The target is a RES domain-containing protein from Actinomycetes: MPAELALLTAPSPLWRVERIDPALRFSQLNPVDVMNERAGNWFDIPGAGVLYGATTPEGGFAETLAGFRPKASMIGAFSQIETDRVGPGEVPASWLTTRRLREFEVTGSLPFVDLEATATHTYLTREAASVLRHQELENLDVADVRGPSRLLTRGIASWLYSRTDEHGQPLCAGIRYVSRLGDFECWAIFDGTPVELRATHDLQITDRALRAVLDLFGMAIC

The starting design is an 84-residue minibinder: MKEYEFRIVLEDNKWVLRDKDGDEVSDDRFLKKLAESVSEDKGKDKEELKEALKKAYKYLKEFFDDYEVKLNLDDLIIEIKRKR

The site centres on a helical stretch of the target that presents Gly155, Ser158, Trp159, Tyr161 and Ser162. Loops carrying Pro31 to Met35 and Ile45 to Ala48 also contribute, as does a helical segment with Ser130, Arg133 and His134. The binder meets this surface with its first two helices and the loop after the second. Nothing here is measured: the structures and all effects on binding are predicted. Each mutant is made from, and compared with, the best design so far, called the baseline.

The first mutant changes phenylalanine 63 to valine. In the binder's loop, the ring lies against the target's Met35, His134, Leu151 and Gly155. The swap greatly weakens predicted binding. No reliable bound arrangement emerges, which suggests that valine is too short to fill the space, and the starting design remains the baseline.

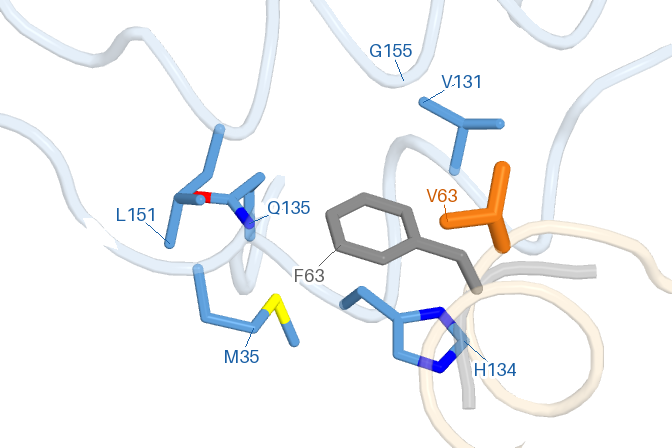
Phenylalanine 63 to valine, with the old side chain gray, the new one orange, and target residues including Met35, His134 and Leu151 blue. Only one of the repeated predictions is pictured each time, with dashes for its possible hydrogen bonds; only those that persist from model to model count as bonds in the text.

The next swap is tyrosine 67 to phenylalanine, at a position in the binder's third strand with no lasting target contact. The calculation suggests better binding, and the mutant becomes the baseline. Phe67 makes no steady contact either, although the binder's Arg82 gains a hydrogen bond to the backbone of target Ser162. The contacts do not clearly explain the gain.

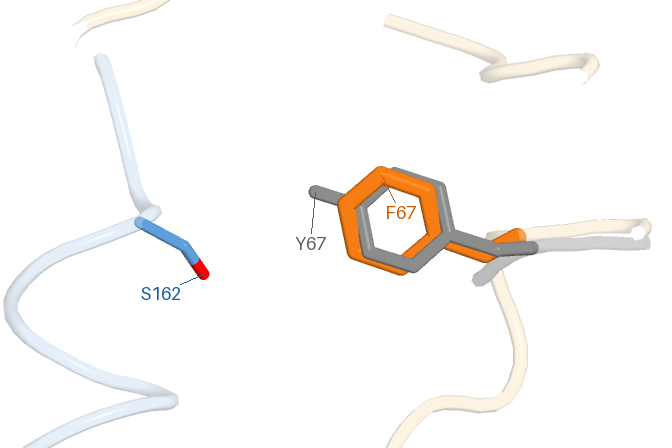
Tyrosine 67 to phenylalanine, shown with target Ser162.

The binder is now altered by lysine 55 to leucine and phenylalanine 63 to tyrosine. Lys55, in the second helix, touches target Val32, while Phe63 sits among the target's Met35, Val131, His134, Leu151 and Gly155. The predicted grip loosens greatly, and both swaps are dropped. Leu55 still touches Val32, but Tyr63 keeps only Met35 and Gly155. The added hydroxyl may fit poorly in these largely nonpolar surroundings, though the effects of the two swaps cannot be separated.

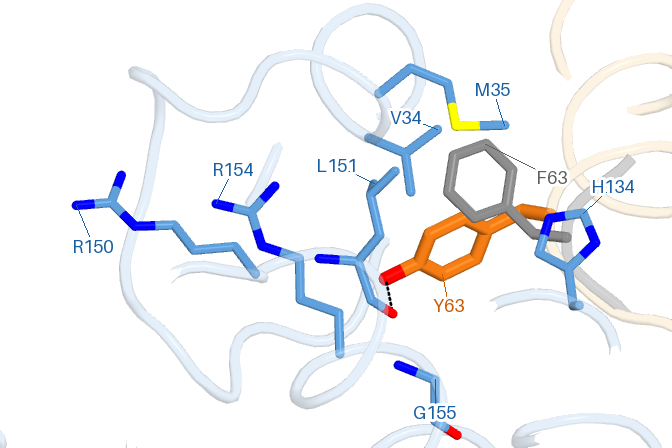
Phenylalanine 63 to tyrosine near target Met35, His134 and Gly155, with the old binder laid onto the new pose.

Another double mutant combines glutamate 62 to methionine with phenylalanine 64 to tyrosine. Glu62 ends the binder's second helix and hydrogen-bonds to target His134, and Phe64 rests on target Ser158 and Trp159. This mutant is predicted to rank above the baseline as a binder, and replaces it. Met62 lies against target Val131 and His134, with a backbone hydrogen bond to target Ser130, which Tyr64 now touches too. The binder's Phe63 leaves target Met35 and His134, so the loop appears to resettle. A flexible, nonpolar methionine plausibly suits Val131, but neither swap can take the credit alone.

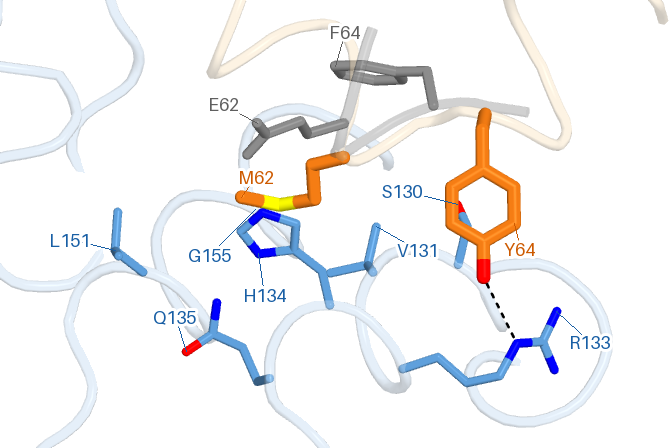
Glutamate 62 to methionine and phenylalanine 64 to tyrosine, with target Ser130, Val131 and His134.

Phenylalanine 30 to tyrosine modifies a ring in the binder's first helix that contacts the target's Ile45, Pro46, Ser158, Tyr161 and Ser162. In predicted binding, the mutant is far inferior to the baseline and is discarded. It cannot be placed on the target with confidence, perhaps because this enclosed spot offers a hydroxyl neither room nor a well-placed partner.

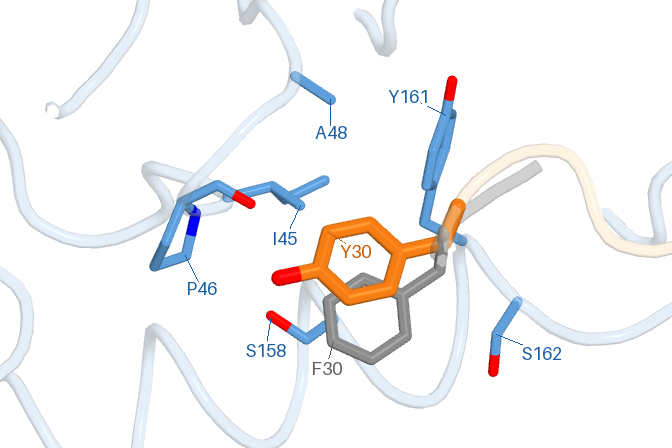
Phenylalanine 30 to tyrosine among target Ile45, Ser158, Tyr161 and Ser162.

Alanine 56 to valine enlarges a residue of the binder's second helix that only grazes target Val34. The swap weakens modelled binding and is not kept. Valine just brushes target Pro31, and although the binder's loop gains hydrogen bonds, its Phe30 loses target Ile45 and Ser158. The branched side chain may shift how the helices sit.

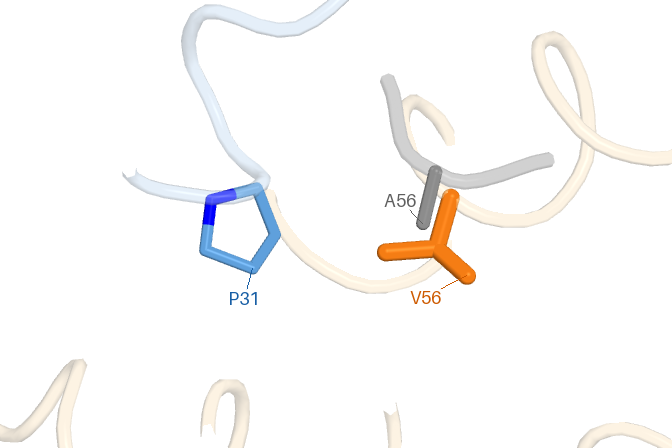
Alanine 56 to valine, shown with target Pro31.

Aspartate 41 to histidine falls in a binder loop, at a residue with no persistent target contact. The prediction is for much poorer binding, so aspartate stays. No dependable complex is found, and the contacts offer no explanation. The aspartate might support the binder's own fold.

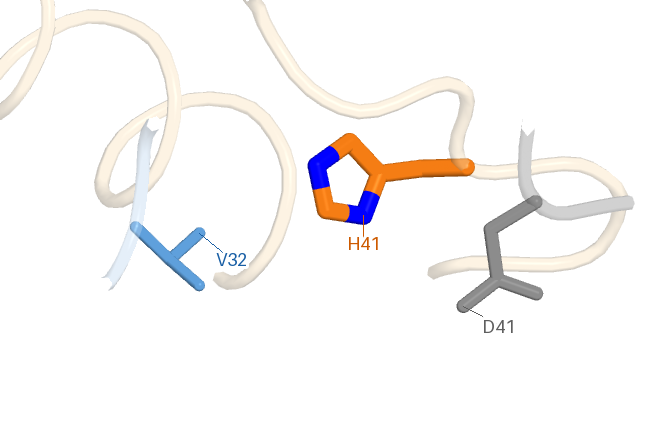
Aspartate 41 to histidine with target Val32, the mutant laid onto the earlier design's pose.

The binder is next altered by tyrosine 64 to alanine, removing a ring that leans on target Ser130. Its computed grip tightens, and this mutant becomes the baseline. The backbones of binder Ala64 and Asp65 now hydrogen-bond to Ser130, and that of binder Met62 pairs with the backbone of target Val131. A small side chain probably lets the loop's main chain settle closer, outweighing some lost packing around binder Ser37.

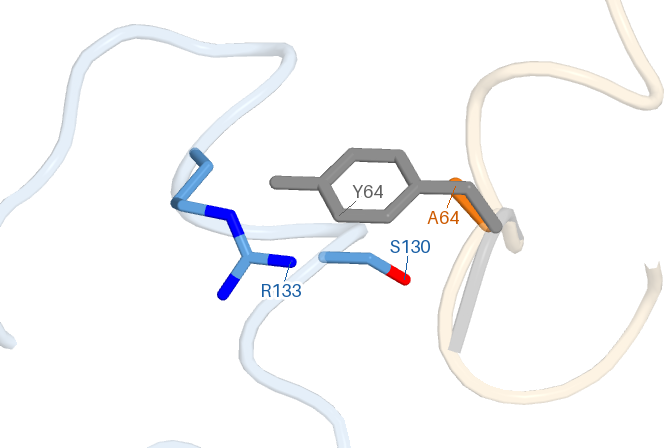
Tyrosine 64 to alanine beside target Ser130 and Arg133.

Phenylalanine 67 to leucine returns to the binder's third strand, where the ring now skims target Ser162. With leucine, the binder is expected to rank far below the baseline, so Phe67 is retained. Leu67 has no steady target contact, and hydrogen bonds from binder Asp28 to target Ser162 and from binder Arg29 to target Cys172 disappear. Since phenylalanine fares better than both tyrosine and leucine, a plain aromatic ring may help hold the binder in shape.

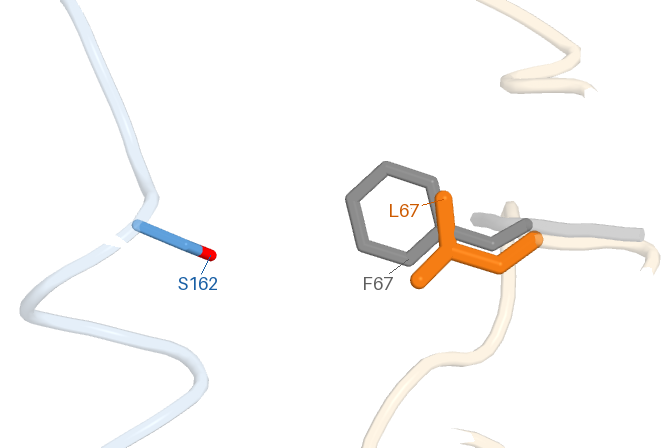
Phenylalanine 67 to leucine, shown with target Ser162.

Phenylalanine 30 to leucine replaces the binder ring seated on target Ile45, Ser158, Tyr161 and Ser162. The swap is predicted to give a binder inferior to the baseline and is set aside. Leucine keeps the helical partners but no longer reaches Ile45. Together with the tyrosine result, this suggests a space closely matched to phenylalanine.

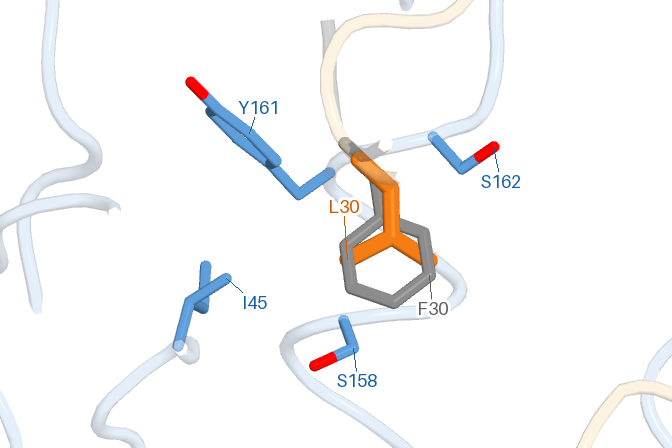
Phenylalanine 30 to leucine among target Ile45, Ser158, Tyr161 and Ser162.

Serine 37 to glycine removes a side chain in the binder's first helix that lightly touches target Pro31, Pro46 and Gly47. It leaves predicted binding about as it is, and the baseline stands. Glycine still grazes Pro31 and Gly47, while binder Leu34 and Val38 settle against Pro31. The serine hydroxyl seems to contribute little.

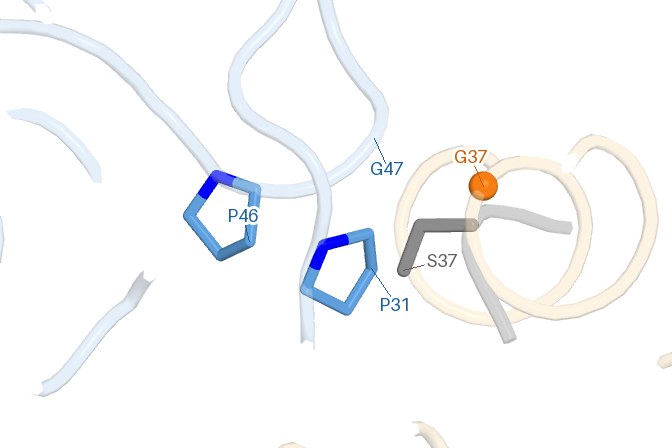
Serine 37 to glycine near target Pro31, Pro46 and Gly47.

Aspartate 65 to threonine alters a binder loop residue that hydrogen-bonds to target Ser130 and forms a salt bridge with target Arg133. Modelling suggests far poorer binding, and the swap is rejected. No convincing bound structure results. Threonine can form hydrogen bonds, but it lacks the negative charge that probably anchors the loop to the arginine.

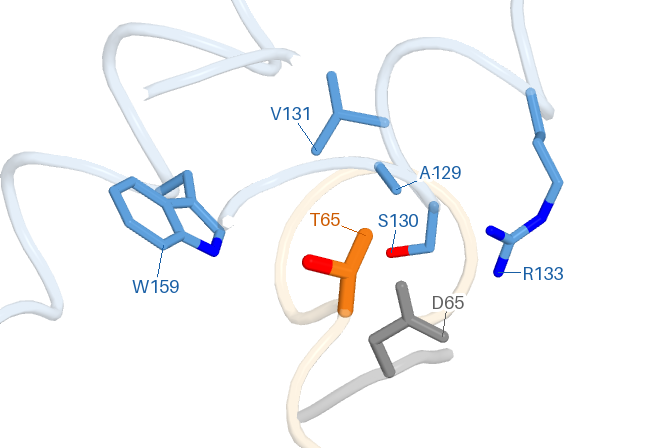
Aspartate 65 to threonine near target Ser130 and Arg133, the mutant laid onto the earlier design's pose.

The binder then receives serine 37 to glycine together with phenylalanine 63 to valine. Ser37 has only its glancing contacts, while Phe63 by now lies on target Val131, Gly155, Ser158 and Trp159. The modelled grip loosens sharply, and neither swap is kept. Gly37 remains at the fringe, and Val63 reaches only Gly155 and Ser158. Because the glycine swap alone is about neutral, the missing ring is the likely cause.

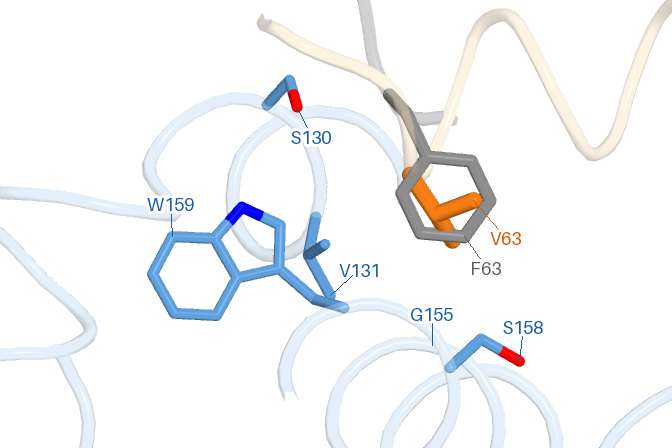
Phenylalanine 63 to valine among target Val131, Gly155, Ser158 and Trp159.

Aspartate 65 to isoleucine puts a hydrocarbon in place of the binder's partner for target Ser130 and Arg133. The mutant is predicted to rank far below the baseline, which is unchanged. As with threonine, no trustworthy complex appears. Both replacements are uncharged and branch near the backbone, so lost charge, a strained loop or both may be responsible.

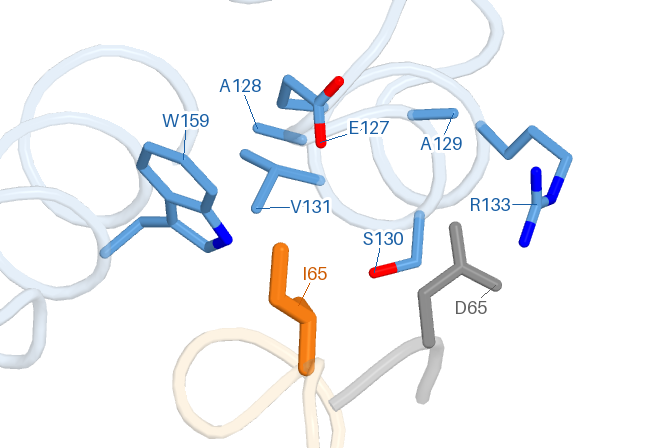
Aspartate 65 to isoleucine near target Ser130, Arg133 and Trp159, the mutant laid onto the earlier design's pose.

Methionine 62 to alanine shortens the binder side chain that covers target Val131 and His134. In computed binding this makes the mutant far inferior to the baseline, and methionine stays. Its position on the target becomes uncertain. Alanine could in principle make the same backbone hydrogen bonds, so the side chain's packing probably matters.

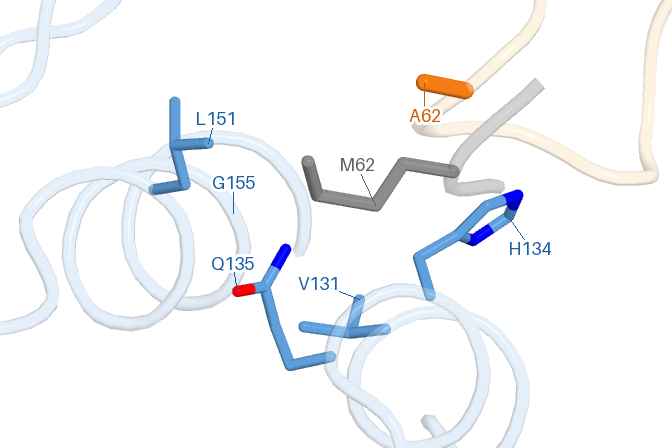
Methionine 62 to alanine, with target Val131, His134 and Leu151.

The best design overall carries tyrosine 67 to phenylalanine, glutamate 62 to methionine and, by way of tyrosine, phenylalanine 64 to alanine. It is predicted to bind far better than the start, and its sequence is: MKEYEFRIVLEDNKWVLRDKDGDEVSDDRFLKKLAESVSEDKGKDKEELKEALKKAYKYLKMFADDFEVKLNLDDLIIEIKRKR

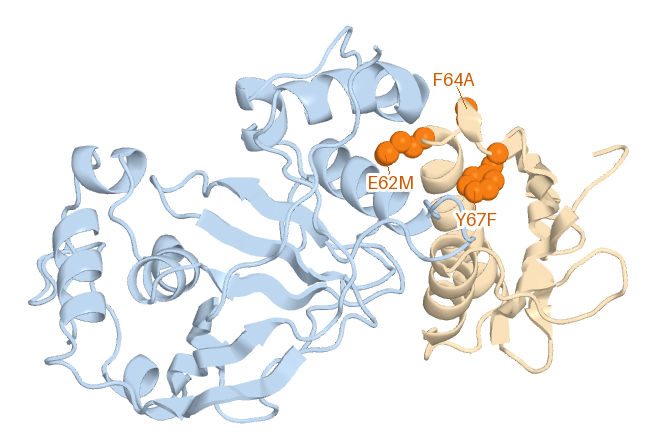
The final complex, with the target pale blue, the binder pale orange and the side chains that differ from the start as orange spheres.

For this target, the predictions favor plain phenylalanine rings at binder positions 30 and 63, set against the target helix around Ser158. They also favor a long nonpolar side chain at 62 over target Val131 and His134, a small residue at 64 that lets the backbone approach target Ser130, and aspartate at 65 facing target Arg133. Other modelled contacts persist but are untested by swaps: binder Tyr59 with target Arg154 and Ser158, binder Arg29 with target Tyr161, and salt bridges from binder Lys33 and Asp66 to target Asp191 and Arg163, respectively.

Away from the main contacts, the predictions favor keeping the binder's Phe67, Ala56 and Asp41, while position 37 accepts serine or glycine. They argue against shrinking or hydroxylating the interface rings, trimming Met62 and removing the charge of Asp65.